Changes to a minibinder against a Vibrio AraC family regulator

The target was an AraC family transcriptional regulator from an unclassified Vibrio, possibly a single domain of it.

Target sequence: METQLFKPSALAYKRVTGPYGENYELPCEQLYQWSEEKGVADSQWIFVYRDDPQVTSPQDCRTDICLLVPDDTEITGIVSKAHFDGGRYAFIRKVINDKSEYPLMWQQLLREAGKQFEWDDDRTCVCFELYHSYDMETHIADVSFCIAVK

Starting binder sequence: MSKEEELRKLFKRLMQQAFERKGKKFVEEDADEAFEAILEKSKNAEEFLDYFALALIKQLGSDDSSYALGRLAFKAVEELEKFFKENEDFFN

All structures and outcomes described here were computed, and none was measured by experiment.

1. The first variant changed the binder by p.Leu54Ile and p.Gly70Asp, and the predicted call was much worse than the starting design. In helix 3, Leu54 had rested against the target's Leu104, while Gly70 in helix 4 had grazed its Pro103, Trp106 and Gln107. The variant could not be placed reliably on the target. Glycine lets a helix approach closely, so a charged side chain there may have found neither room nor a partner.

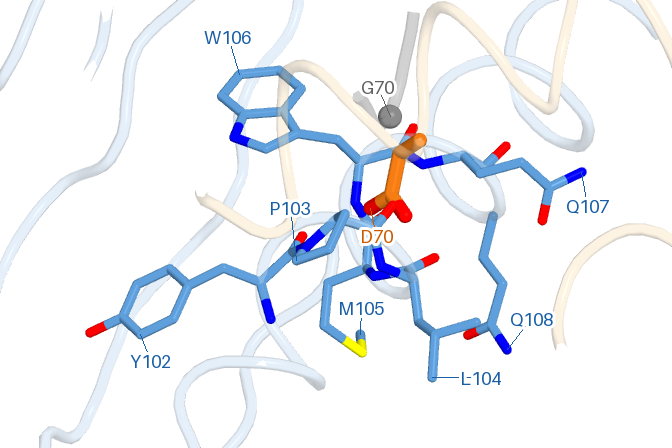
The p.Gly70Asp change, overlaid on the earlier design's pose near target Pro103, Trp106 and Gln107, with the old side chain gray, the new one orange and target residues blue. In every panel, a dashed line is a polar contact in that particular model; a bond that most other predictions lack is treated as absent in the text.

2. With p.Lys22Leu and p.Tyr67Phe, the predicted interaction benefited, and this variant became the current lead. Phe67 kept the tyrosine's contacts with the target's Tyr20, Tyr49, Pro53, Trp106 and Cys127, a largely nonpolar pocket where a hydroxyl may have been a burden. In helix 1, Leu22 brushed target Pro58, whereas the lysine had made no lasting contact. The binder's Ala68 also reached target Tyr20, and its Leu72 and Lys75 reached target Gln54.

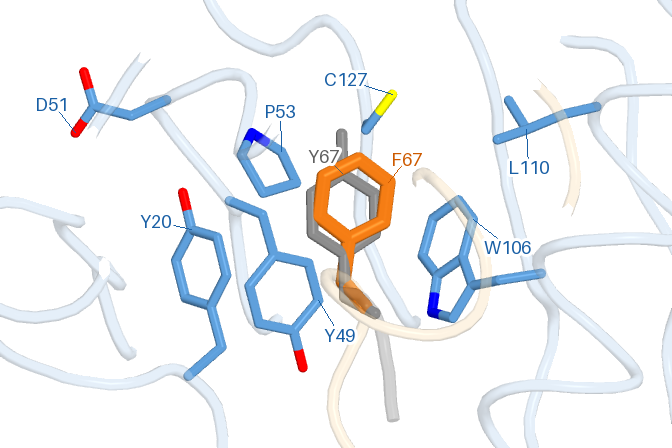
The p.Tyr67Phe change among target Tyr20, Tyr49, Pro53, Trp106 and Cys127.

3. Relative to the current lead, p.Leu49Phe, p.Gly70Asn and p.Arg71Tyr made the predicted interaction far weaker. Leu49 in helix 3 had skimmed the target's Arg111, and Arg71 in helix 4 had formed a salt bridge with its Asp52. No trustworthy binding arrangement emerged. Any of the three could have contributed, but a second setback involving Gly70 suggested crowding even without a charge.

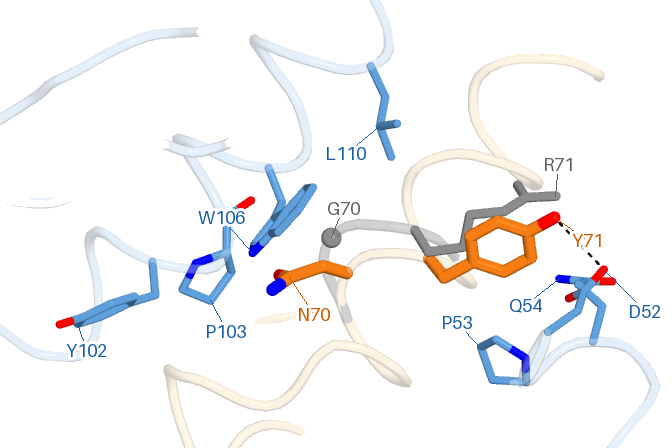
The p.Arg71Tyr and p.Gly70Asn changes with target Asp52, Pro53, Pro103 and Trp106.

4. For p.Val27Asn and p.Ala45Ser, predicted affinity was about that of the current lead, which stayed in place. Position 27 lay in a loop and position 45 in helix 3. Neither engaged the target before or after, which probably explained why more polar side chains were tolerated.

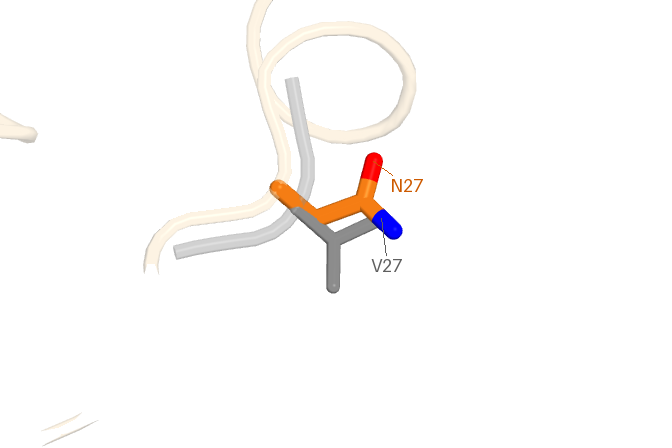
The p.Val27Asn change, with no target residue near enough to draw.

5. The call on p.Asp63Phe and p.Ala68Leu was a large predicted loss. Replacing the loop residue Asp63 removed a salt bridge with the target's Lys99, and the phenylalanine found no partner. In helix 4, Leu68 met target Tyr20 and Pro53 just as the alanine had, but the binder's Arg21 lost its hydrogen bond to the backbone of target Gln54. The missing charge pair, the extra bulk, or both may have been responsible.

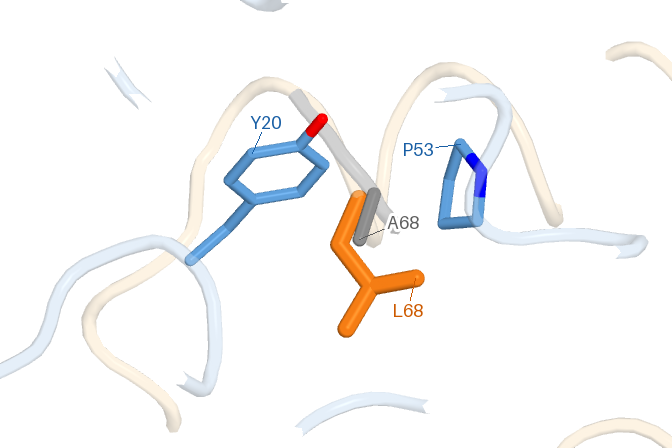
The p.Ala68Leu change beside target Tyr20 and Pro53.

6. The modelled interaction suffered greatly with p.Arg21Lys and p.Leu72Arg. From helix 1, Arg21 had hydrogen-bonded to the backbone of the target's Pro53, Gln54 and Thr56, whereas Lys21 held no contact. Lysine keeps the charge but lacks arginine's broad, flat tip, so charge alone seemed insufficient. In helix 4, Arg72 traded leucine's packing against target Pro53 and Gln54 for a hydrogen bond to Gln54.

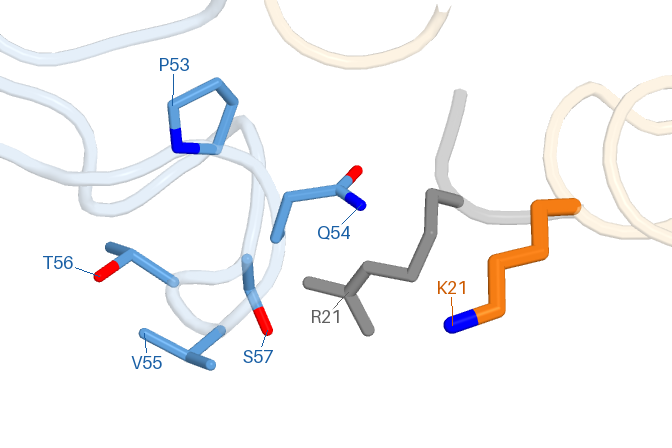
The p.Arg21Lys change alongside target Pro53, Gln54 and Thr56.

7. Compared with the current lead, p.Ser62Gly and p.Arg71Ala left the predicted interaction neither stronger nor weaker, and they were not kept. Loop position 62 stayed clear of the target. Ala71 still touched the target's Pro53 but gave up the salt bridge with Asp52 and the contact with Leu110. A salt bridge can look important yet add little, since both partners must shed water to form it.

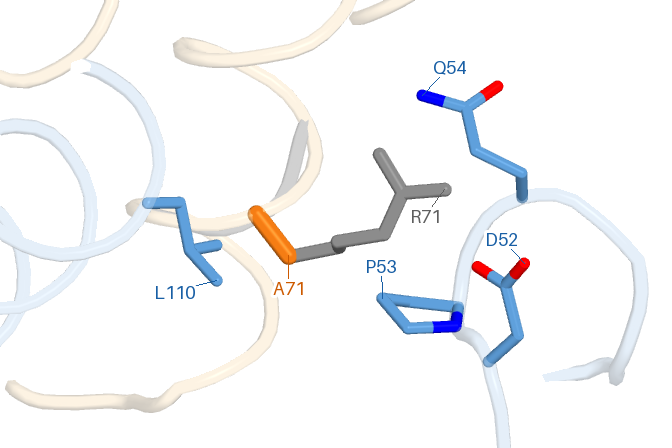
The p.Arg71Ala change near target Asp52, Pro53 and Leu110.

8. With p.Arg21Tyr and p.Leu54Tyr, predicted affinity was roughly retained, and the current lead stood. Tyr21 kept a hydrogen bond to the backbone of the target's Thr56 and lay against its Pro53, Ser57 and Pro58, so a ring with a hydroxyl apparently could stand in for arginine. Tyr54 preserved the contact with target Leu104. Possibly offsetting any gain, the binder's Phe67 lost touch with target Pro53, and its Leu72 with target Gln54.

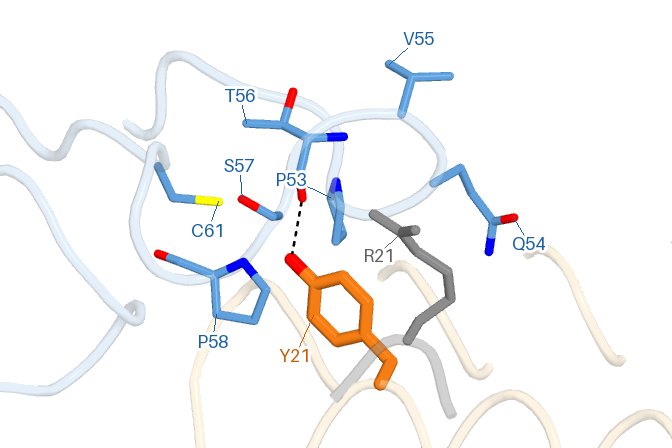
The p.Arg21Tyr change with target Pro53, Thr56, Ser57 and Pro58.

9. For p.Gly70Lys and p.Leu72Met, the computed call was far worse. The complex could not be modelled with confidence, so the fate of Leu72's contacts with target Pro53 and Gln54 was unknown. Acidic, neutral and basic replacements of Gly70 had now all coincided with this result, pointing to a lack of space against the target's helix.

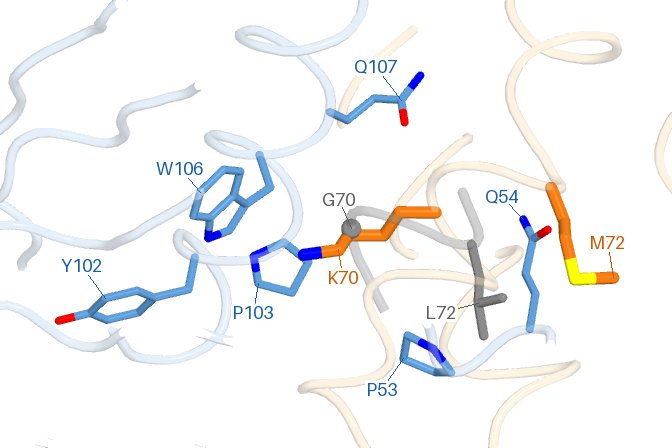
The p.Gly70Lys and p.Leu72Met changes near target Pro53, Gln54, Pro103 and Trp106.

10. The variant carrying p.Arg71Gln and p.Glu81Trp suffered a steep drop in predicted binding. Gln71 remained against the target's Pro53 and Leu110 and hydrogen-bonded to its Asp52 and Gln54. Further along helix 4, Glu81 had formed a salt bridge with target Arg111, while Trp81 engaged nothing. Because even alanine had been tolerated at position 71, losing Glu81 was the likelier cause.

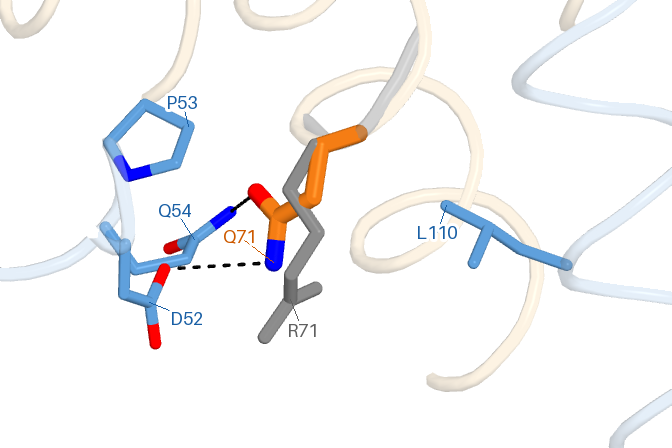
The p.Arg71Gln change beside target Asp52, Pro53, Gln54 and Leu110.

11. Against the current lead, p.Glu46Asp and p.Val77Thr weakened the predicted interaction. Neither acid at position 46, in helix 3, held a target contact. Val77 in helix 4 had leaned on the target's Arg111, but Thr77 only grazed Arg111 and Gln107. Threonine swaps one of valine's methyl groups for a hydroxyl, which may have suited the nonpolar stem of the arginine less well.

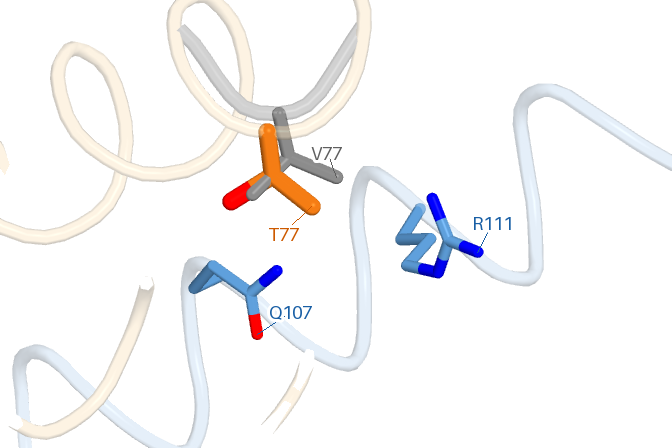
The p.Val77Thr change near target Gln107 and Arg111.

12. With p.Ala68Phe, p.Val77Gln and p.Glu81Trp, predicted affinity was greatly diminished. Phe68 extended its reach to the target's Pro58 and Cys61, Gln77 left target Arg111 to hydrogen-bond with Gln107, and Trp81 again forfeited the salt bridge. The binder's Asp50 paired with Arg111 instead. However, its Arg21 lost the hydrogen bond to target Gln54, Leu72 lost contact with that same residue, and Phe74 parted from target Trp119. As with leucine, bulk at position 68 may have displaced nearby contacts.

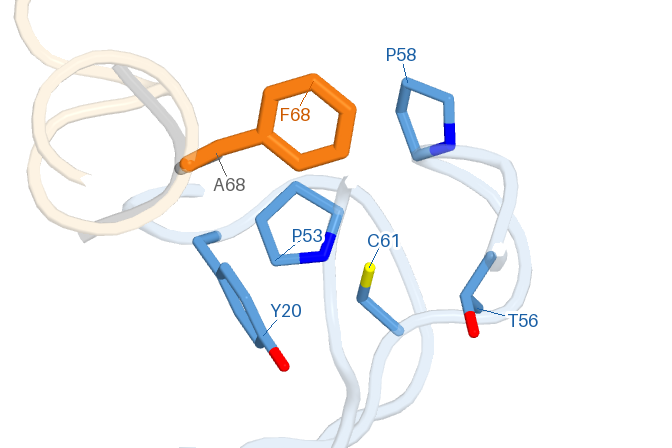
The p.Ala68Phe change with target Tyr20, Pro53, Pro58 and Cys61.

13. The predicted call on p.Gly23Glu, p.Ser66Gly and p.Phe74Tyr was better, and this variant became the current lead, retaining p.Lys22Leu and p.Tyr67Phe. In a loop, Glu23 gained a contact with the target's Pro58. In helix 4, Gly66 gave up serine's contact with target Tyr20 and sat lightly against Tyr102, Pro103 and Trp106, perhaps allowing a closer approach. Tyr74 kept the contacts with target Leu110, Arg111 and Trp119, though not Gln107. No single change could be credited.

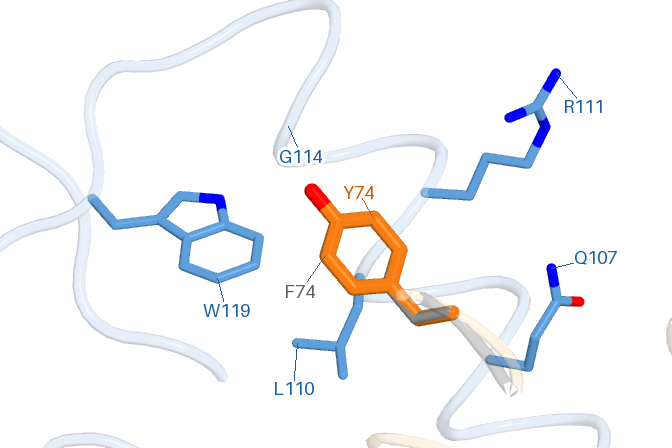
The p.Phe74Tyr change among target Gln107, Leu110, Arg111 and Trp119.

14. The computed interaction suffered badly with p.Arg21Met, p.Leu49Asn and p.Glu81Arg. Met21 still lay against the target's Gln54 but no longer hydrogen-bonded to its backbone, and Asn49 lost a faint contact with target Arg111. Arg81 put a positive charge near Arg111 and the target's Lys115, probably turning attraction into repulsion. The binder's Val77 also left Arg111, as did Glu46, which formed a salt bridge there in the current lead.

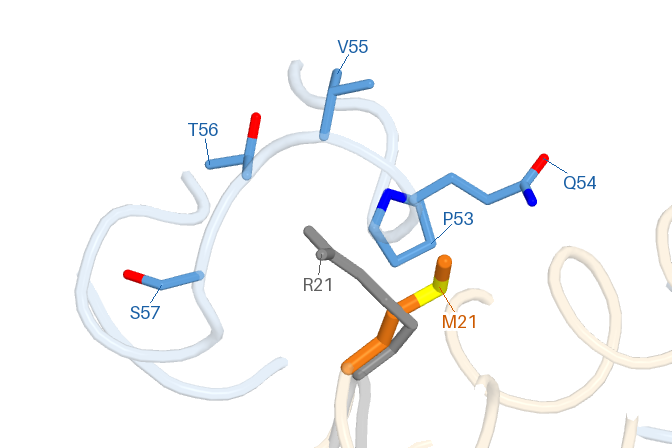
The p.Arg21Met change alongside target Pro53, Gln54 and Thr56.

15. Relative to the current lead, p.Glu46Gly, p.Asp64Gly and p.Glu81Gln made predicted binding weaker. Two salt bridges to the target's Arg111 disappeared, and a new one from the binder's Asp50 apparently did not make up for them. Glutamine resembles glutamate in shape, so the charge probably mattered. Loop position 64 remained marginal, near target Tyr20, while the binder's Ala53 and Val77 drew away from target Gln107 and Arg111, respectively.

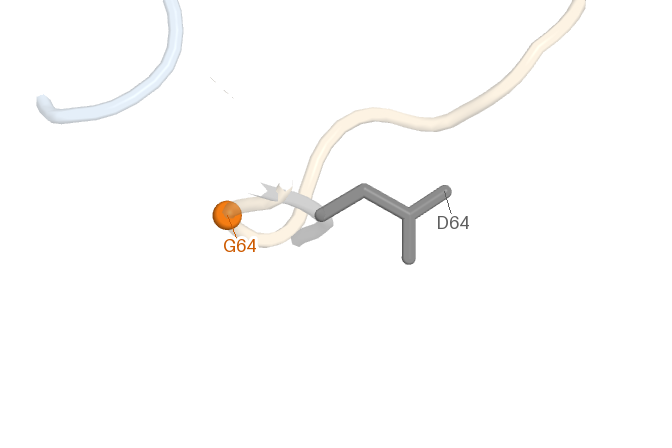
The p.Asp64Gly change, shown without target residues because none is close enough.

16. For p.Phe67Val and p.Val77Glu, predicted affinity fell below that of the current lead. Val67 touched the target's Tyr20, Tyr49 and Trp106 but no longer reached Cys127, probably underfilling the pocket. Glu77 gained a hydrogen bond to target Gln107 and a salt bridge with Arg111, where the binder's Asp50 also replaced Glu46 as a partner. The binder's Ala68 and Tyr74 lost target Tyr20 and Trp119, respectively. The new polar contacts seemingly did not repay the lost packing.

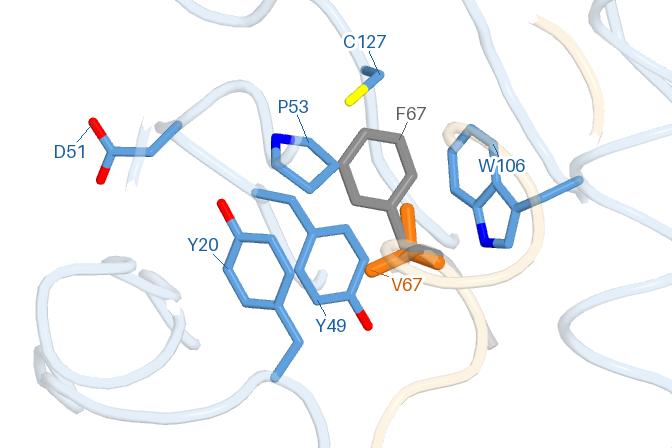
The p.Phe67Val change among target Tyr20, Tyr49, Trp106 and Cys127.

17. The call on p.Glu23Lys and p.Glu81Asn was much worse in the prediction. Lys23 left the target's Pro58 and only brushed Gln59, while Asn81 could not maintain the link to target Arg111. The binder's Tyr74 again lost target Trp119. Its Arg21 added hydrogen bonds to the backbone of target Pro53 and Thr56, but these apparently did not compensate.

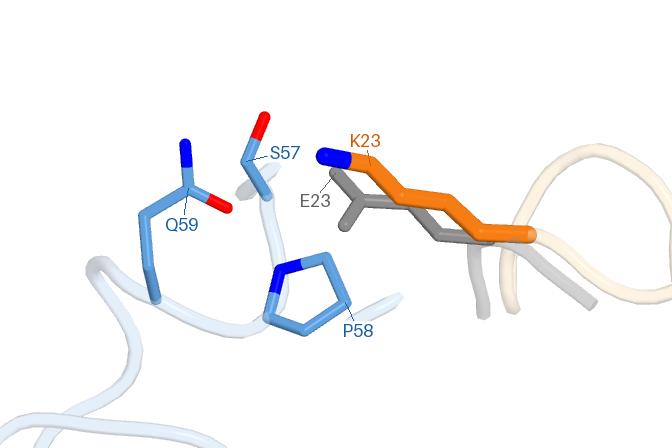
The p.Glu23Lys change near target Ser57, Pro58 and Gln59.

The best design was variant 13, which carried p.Lys22Leu, p.Gly23Glu, p.Ser66Gly, p.Tyr67Phe and p.Phe74Tyr. It was predicted to bind better than the starting design, with a confidently modelled interface.

Final binder sequence: MSKEEELRKLFKRLMQQAFERLEKKFVEEDADEAFEAILEKSKNAEEFLDYFALALIKQLGSDDSGFALGRLAYKAVEELEKFFKENEDFFN

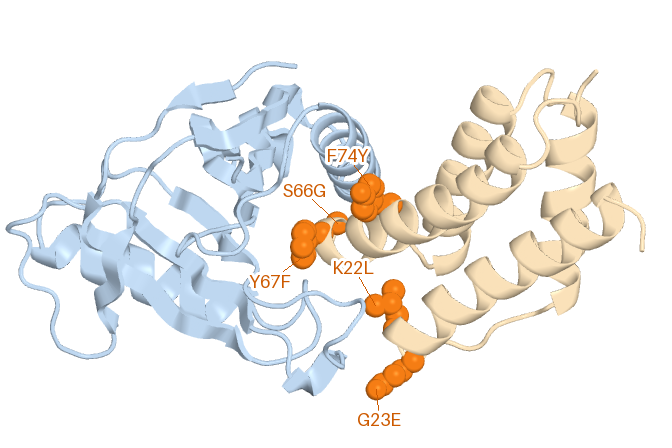
The whole final complex, with the target pale blue, the binder pale orange and side chains that differ from the start as orange spheres.

Because changes always came in groups, the preferences at individual positions were inferences. The predictions favored an interface carried by binder helix 4, with phenylalanine at 67 filling the target's Tyr20, Tyr49, Trp106 and Cys127 pocket and an aromatic ring at 74 against its Leu110, Arg111 and Trp119. They favored glycine at 70, a small residue at 68 and leucine at 72, with nonpolar residues at 54, 57 and 69 covering target Pro103 and Leu104.

Around the target's Arg111, the predictions favored valine at binder position 77 and nearby acids, especially Glu81, whose every replacement accompanied a loss. Glu46 and Glu78 also formed salt bridges there. Binder position 21 seemed to need a side chain that could hydrogen-bond to the target backbone from Pro53 to Thr56, as arginine and tyrosine did, whereas the salt bridge from binder Arg71 appeared dispensable. The features to avoid, by these predictions, were bulk at 68 or 70, a small side chain at 67, a polar one at 77, and added positive charge facing the target's Arg111 and Lys115.